Side-chain swaps in a nanobody against a Piscirickettsia baseplate plug protein

The target was a phage baseplate plug family protein from Piscirickettsia, and the sequence used may represent one domain of it.

Target sequence: MAEIITLNSTYSNYTETVALESTAYIFTVRWNTRDETWRISIADTDGNAILSGLKLLPYSPLVQRYKLTNFITGELIGINTANQYEPPTRNNLGTDFKLFYLTQDEINEAI

Starting nanobody (VHH, 113 residues): EVQLVESGGGVVQPGGSLRLSCVASRITSIPKYMAWYRQTPGNQRDWLATISSKGIKFYADSVKGRFTVSRDNAKNTVYLQMNSLRPEDTALYYCRDPENGYWGQGTLVTVSS

The site combined a strand surface on the target (I77, I79, F100, L102) with loops carrying Y59 and T81 to Y85, and both chain ends lay nearby. Numbering runs sequentially along each chain, without an antibody scheme. All structures and effects on binding described here were computed, not measured. Each round applied its swaps to the current lead, initially the starting nanobody, and was judged against it. Swapped residues always belong to the binder.

Round 1. I56M+F58I changed CDR2, where I56 lay against target L102 and F58 covered target I77, I79, F100 and L102. The result was a predicted loss, and the variant could not be placed reliably. Isoleucine keeps the hydrophobic character of phenylalanine but lacks its broad face, which may have mattered, although the methionine could also have contributed.

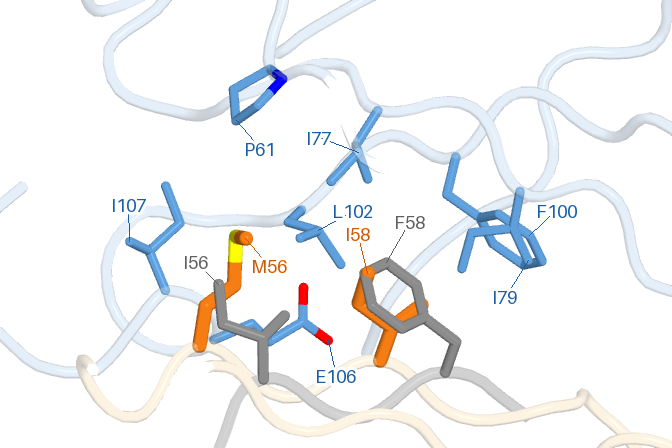
I56M+F58I near target I77, I79, F100 and L102, with old side chains gray, new ones orange and target residues blue. These views use one predicted model apiece and draw its polar contacts as dashes; some don't hold up in repeat predictions, and the text doesn't count them.

Round 2. G55S+F58M altered a CDR2 glycine that grazed target A110, along with the ring over the strands. The pair was predicted to be severely damaging and left the binding mode uncertain. Flexible methionine may have filled the ring's space poorly, or serine may have restricted a turn that needed glycine.

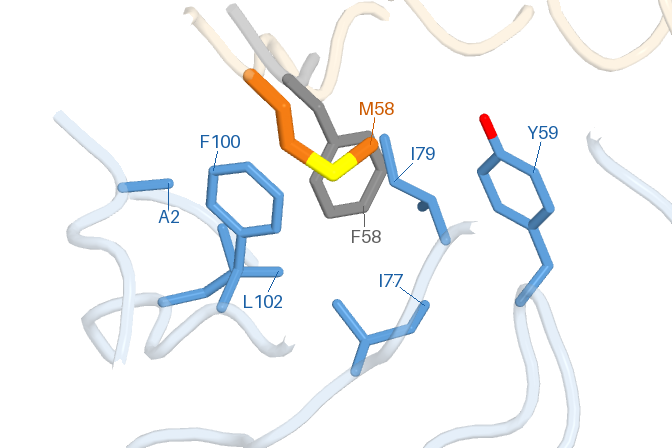
F58M beside target I77, I79, F100 and L102.

Round 3. Y33W+T50P involved two residues that rested against target Y59. Y33, in CDR1, also hydrogen-bonded to its backbone, while T50 sat at the start of CDR2. A large predicted loss followed, with no dependable arrangement of the complex. Tryptophan lacks the tyrosine hydroxyl and proline tends to disrupt a strand, so either swap could have been responsible.

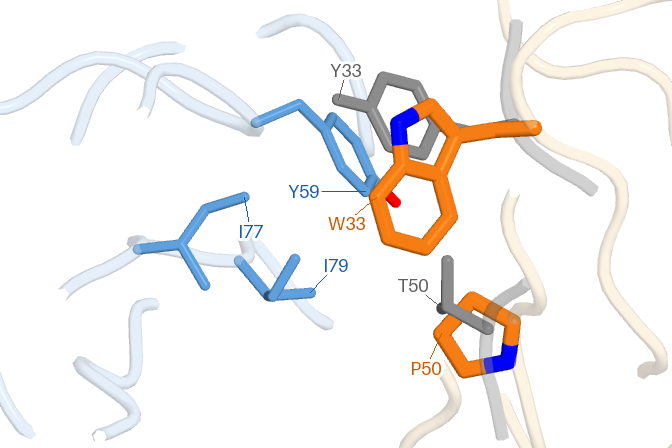
Y33W+T50P with target Y59, I77 and I79.

Round 4. T50H+F58I replaced the threonine next to target Y59 and the phenylalanine on the hydrophobic strand patch. This was predicted to be highly damaging, and the model found no convincing placement. The drop exceeded that of round 1, which also contained F58I, hinting that the bulkier histidine fitted badly, though the accompanying swaps differed.

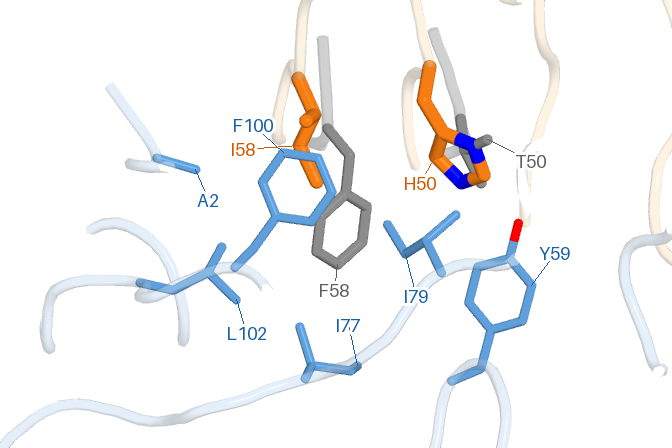
T50H+F58I near target Y59, I77, I79 and F100.

Round 5. I56P+F58Y+P98T changed both CDR2 residues touching target L102, plus a CDR3 proline that leaned on target Y59. Together they produced a large predicted loss and an unresolved interface. A hydroxyl on the ring may have been costly in nonpolar surroundings, but adding one proline and removing another could also have reshaped the loops.

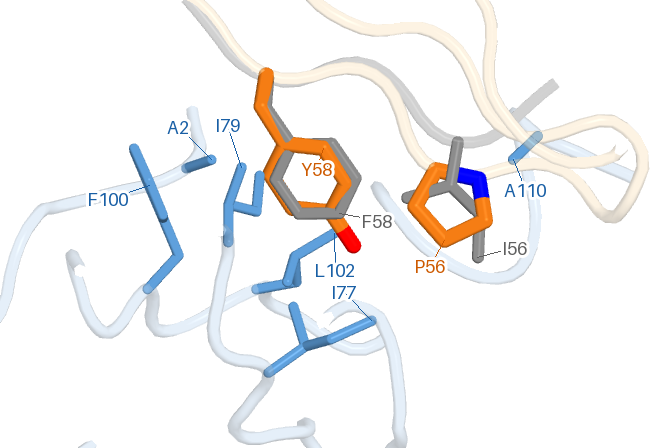
I56P+F58Y laid onto the earlier design's pose, near target I77, I79, F100 and L102.

Round 6. In K54L+G55I+F58W, the old K54 had brushed target A110 and I111, G55 had skimmed A110, and F58 had sat on the strands. The predicted loss was large, and no trustworthy complex emerged. All the swaps were hydrophobic, so simply offering more nonpolar surface appeared insufficient. Shape or loop geometry probably counted too.

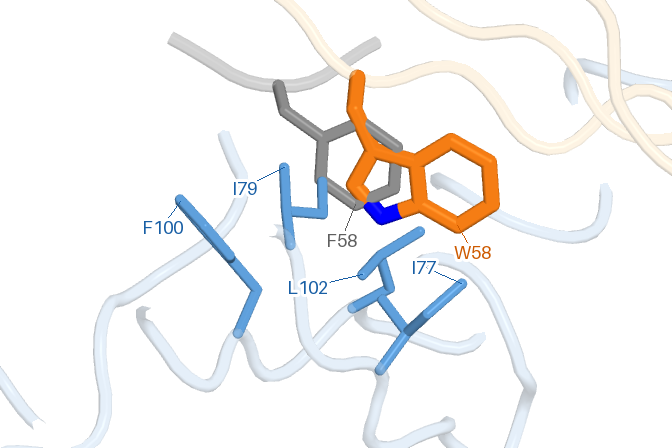
F58W against target I77, I79, F100 and L102.

Round 7. G55I+F58L again exchanged the glycine near target A110 and the ring spanning target I77, I79, F100 and L102. The combination was predicted to be damaging, with the nanobody's position left in doubt. Leucine may have covered too little of the patch, and a branched residue may have strained the CDR2 turn. The starting design remained the current lead.

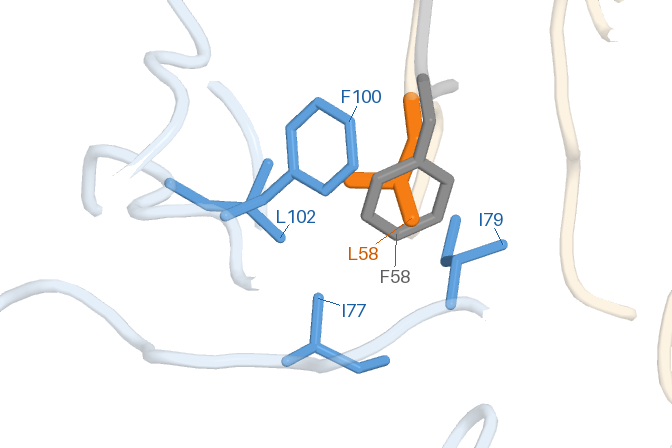
F58L facing target I77, I79, F100 and L102.

Round 8. P98Q alone replaced the CDR3 proline lying against target Y59. It gave a predicted gain and became the current lead. Q98 hydrogen-bonded to target Y59, lay along target Q84 and made a backbone hydrogen bond with that residue. Elsewhere, binder W47 reached target I79, and binder R96 bonded to the backbone of target A82. Glutamine supplies both a polar side chain and the backbone NH that proline lacks, which probably suited this polar loop.

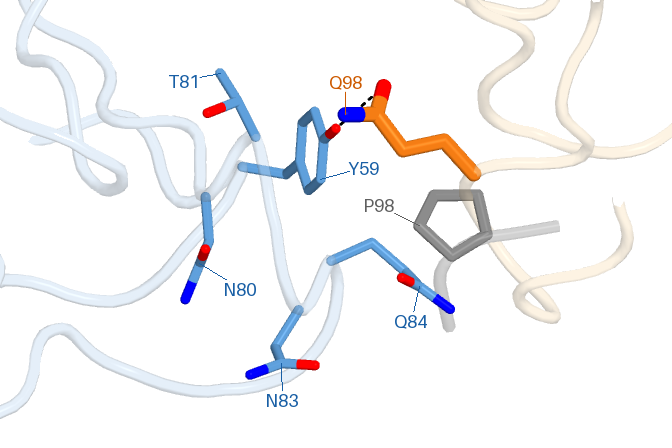
P98Q among target Y59, N80, T81, N83 and Q84.

Round 9. I56Y+F58V+G101E changed the contact with target L102, the ring now resting on target I77, I79 and F100, and a CDR3 glycine with no steady partner. The set brought a large predicted loss, without a reliable binding mode. Valine was plausibly too small for the patch, though the other swaps could not be cleared of blame.

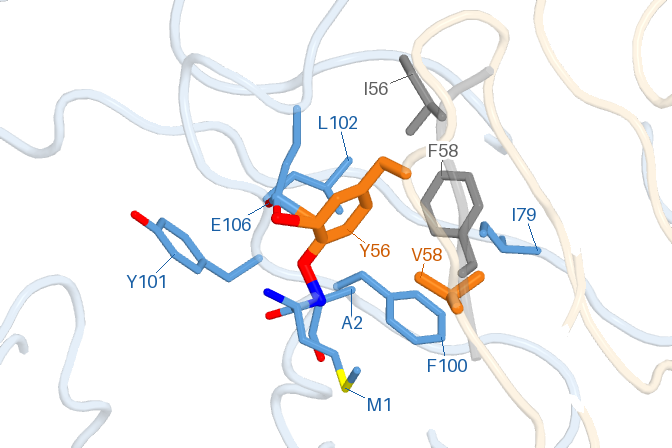
I56Y+F58V near target I79, F100, L102 and E106.

Round 10. R96E reversed the charge of the CDR3 arginine that hydrogen-bonded to the backbone of target A82. By itself, it was predicted to be severely damaging, and the complex became ill-defined. Arginine can donate hydrogen bonds to a backbone carbonyl, whereas glutamate cannot and would tend to repel it, a likely explanation for the drop.

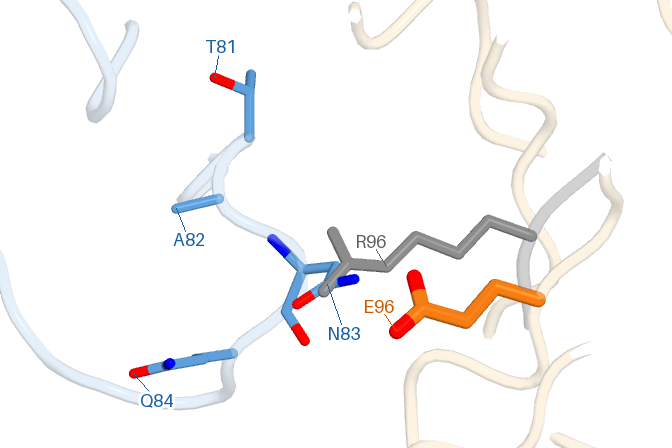
R96E beside target T81, A82, N83 and Q84.

Round 11. F58W+Y59W enlarged neighboring CDR2 aromatics: F58 over target I77, I79 and F100, and the binder's own Y59, which touched target M1. The outcome was a large predicted loss, with no settled placement. Adjacent tryptophans may have been too bulky for the space between the strands and the target's N-terminus.

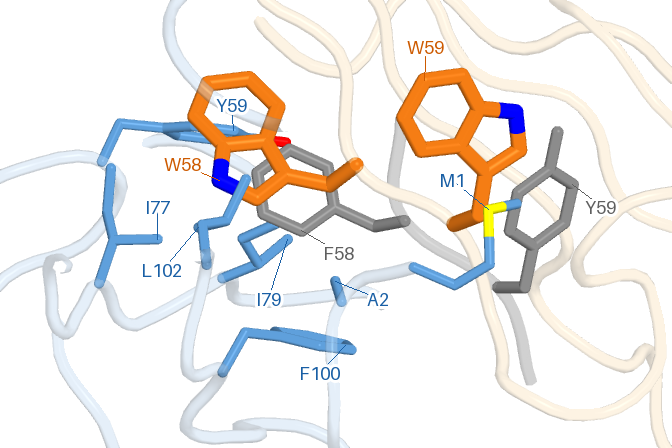
F58W+Y59W near target M1, A2, I79 and F100.

Round 12. F58E+Q98L replaced the ring on the strands and the glutamine bonded to target Y59 and Q84. This pair was predicted to be strongly damaging and yielded no credible interface. Each swap plausibly mismatched its surroundings, since glutamate brought charge to a nonpolar patch and leucine removed side-chain hydrogen bonding beside a polar loop.

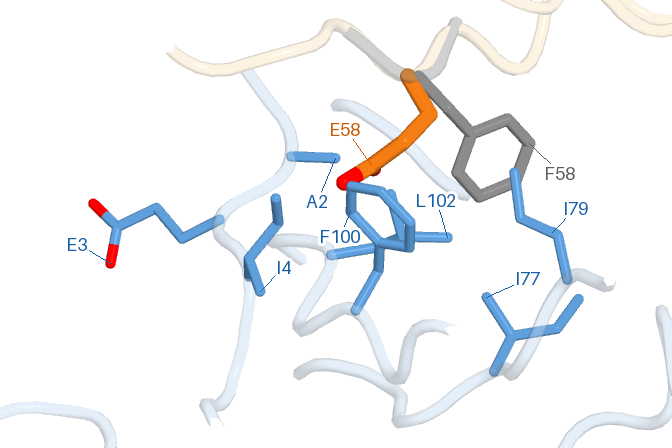
F58E laid onto the earlier design's pose, near target I77, I79, F100 and L102.

Round 13. F58W was tried alone at the position covering target I77, I79 and F100. A large predicted loss resulted, and the model could not position the nanobody with confidence. Aromatic character was evidently not enough, perhaps because the larger indole did not fit. This swap could have accounted for much of the damage in rounds 6 and 11.

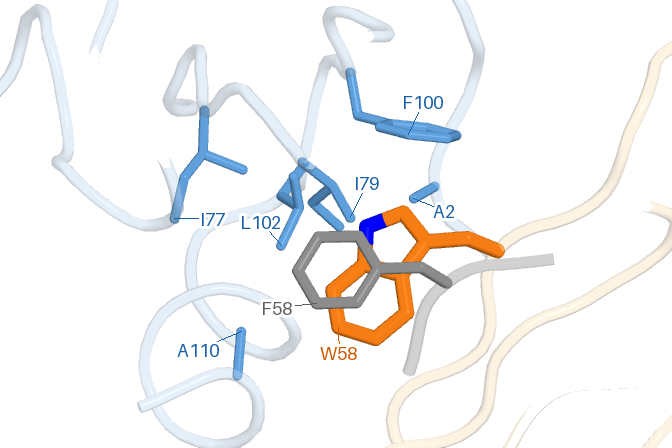
F58W with target I77, I79, F100, L102 and A110.

Round 14. K54R+N100Y changed a CDR2 lysine now lying against target A110 and a CDR3 asparagine that lightly touched target Q84 and Y85. The pair was predicted to be tolerated, with essentially no change, and was not carried forward. R54 contacted target A110 and I111 and formed a backbone-to-backbone hydrogen bond with I111. Binder Y100 only skimmed target Q84, and binder I56 lost its contact with target L102. These small shifts at the rim may have offset each other.

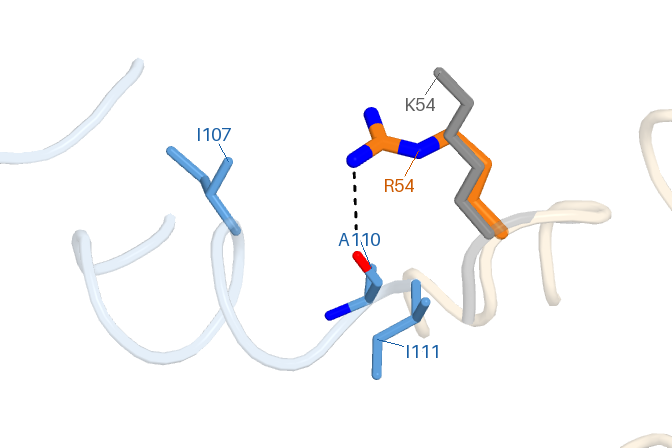
K54R near target I107, A110 and I111.

Round 15. K57P replaced a CDR2 lysine that made only glancing contact with target A2 and L102. The predicted loss was large, and the binding mode was no longer clear. Such slight contacts did not explain the result. More likely, proline distorted the backbone that positioned the neighboring I56 and F58.

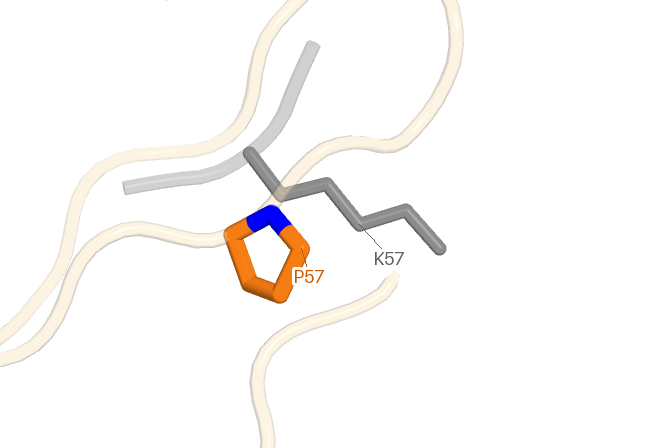
K57P, with no target residue close enough to be drawn.

Round 16. F58L, on its own, put an aliphatic side chain in place of the ring on target I77, I79 and F100. It was predicted to be very damaging and gave no dependable complex. With both the smaller leucine and the larger tryptophan faring badly alone, the patch appeared to select for phenylalanine's particular size and flat shape.

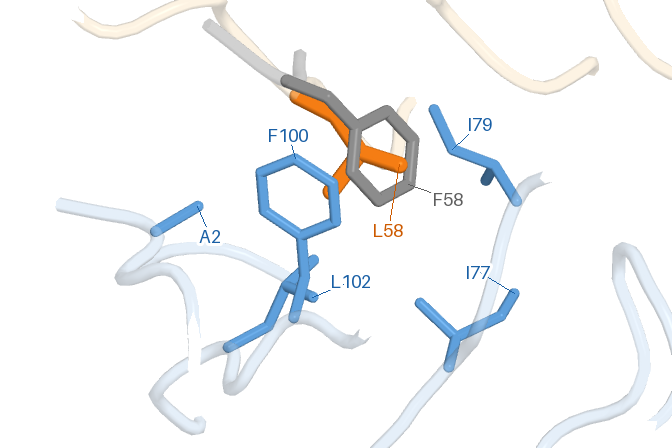
F58L over target I77, I79, F100 and L102.

Round 17. K54Y+I56L+E99R combined swaps in CDR2 and CDR3. K54 had touched target A110, I56 had touched target L102, and E99 had lain against target Y85 while its backbone bonded to target Q84 and Y85. The trio was predicted to be advantageous and became the current lead. Y54 formed a backbone-to-backbone hydrogen bond with target I111, L56 shifted to target A110, R99 kept the contact with target Y85, and binder T50 settled against target Y59. Arginine can lie well along a tyrosine ring, but no single swap could be credited. A similar bond to I111 had accompanied no gain in round 14.

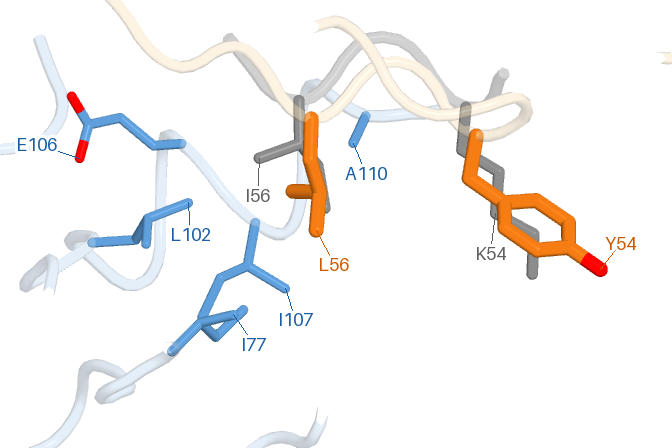
K54Y+I56L near target L102, E106, I107 and A110.

Round 18. I30P+K32E changed CDR1 residues that had no steady contact with the target. A predicted gain made this variant the current lead. P30 still had no partner, E32 just reached target Q84, and binder L56 picked up target L102. The new contacts explained little, so the benefit may have been indirect, through a stiffer CDR1 or its altered charge.

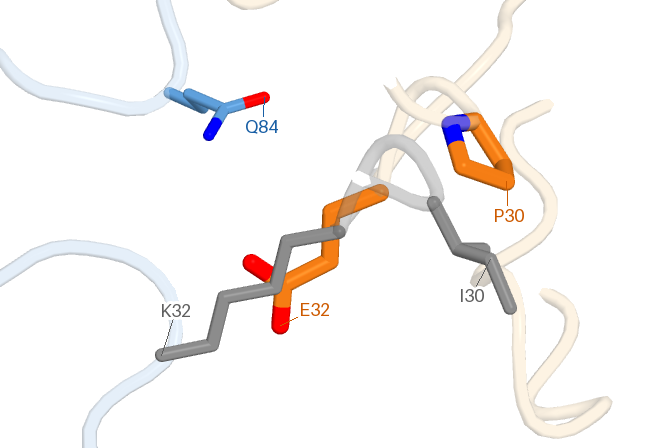
I30P+K32E with target Q84.

Round 19. T50V exchanged a hydroxyl for a methyl group on a residue that by then only grazed target Y59. Despite the similar shape, there was a large predicted loss. V50 sat more firmly against target Y59, but binder Q98 lost its hydrogen bonds to target Y59 and the T81 backbone, and binder R99 lost its side-chain contact with target Q84. The threonine hydroxyl may have supported this polar network, which seemed to matter more than the added nonpolar contact.

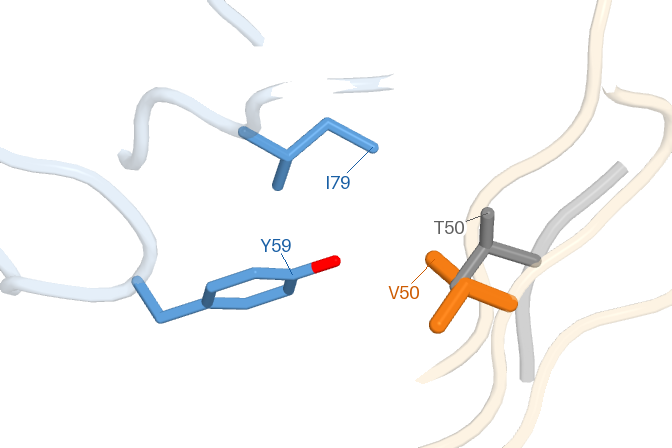
T50V beside target Y59 and I79.

The best design overall came from round 18 and carried I30P+K32E+K54Y+I56L+P98Q+E99R. It showed a large predicted gain over the start, and its interface was modelled with confidence.

Final nanobody: EVQLVESGGGVVQPGGSLRLSCVASRITSPPEYMAWYRQTPGNQRDWLATISSYGLKFYADSVKGRFTVSRDNAKNTVYLQMNSLRPEDTALYYCRDQRNGYWGQGTLVTVSS

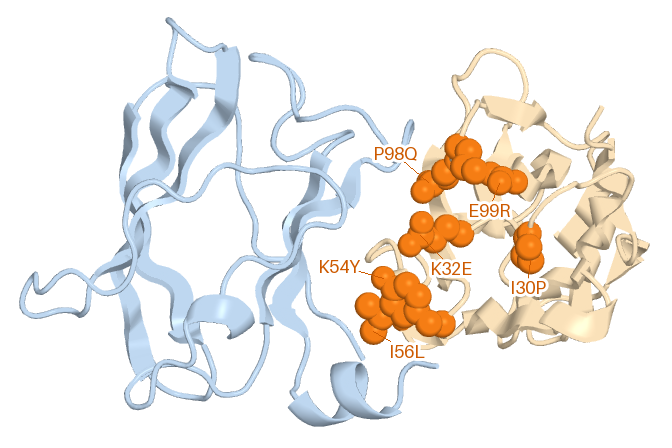
The whole final complex, with the target pale blue, the binder pale orange and side chains that differ from the start as orange spheres.

The predictions favored a closely fitted hydrophobic surface over the target's strands. Binder F58 covered target I77, I79, F100 and L102, and every variant that replaced it fared worse. Beside it, binder W47 met target I79, T81, K98 and F100, while L56 bridged target L102 and A110. At the target's N-terminus, binder Y59 and K64 touched M1, and K64 bonded to the A2 backbone.

Along the target's loops, the predictions favored hydrogen-bonding groups. Binder Y37 and R96 engaged the backbone of target T81 and A82, respectively. Glutamine at binder position 98, the only swap to give a predicted gain alone, bonded to target Y59 and the backbone of T81 and Q84. Binder Y33 lay against target Y59 and Q84, and R99 against target Q84 and Y85. Position 50 did best with the small, polar threonine.

The modelled results argued against resizing the ring at binder position 58, an acid at 96, proline at 57 and valine at 50. The room for change lay at binder positions 30, 32, 54, 56 and 99, where swaps brought predicted gains in combination while the hydrophobic center stayed in place.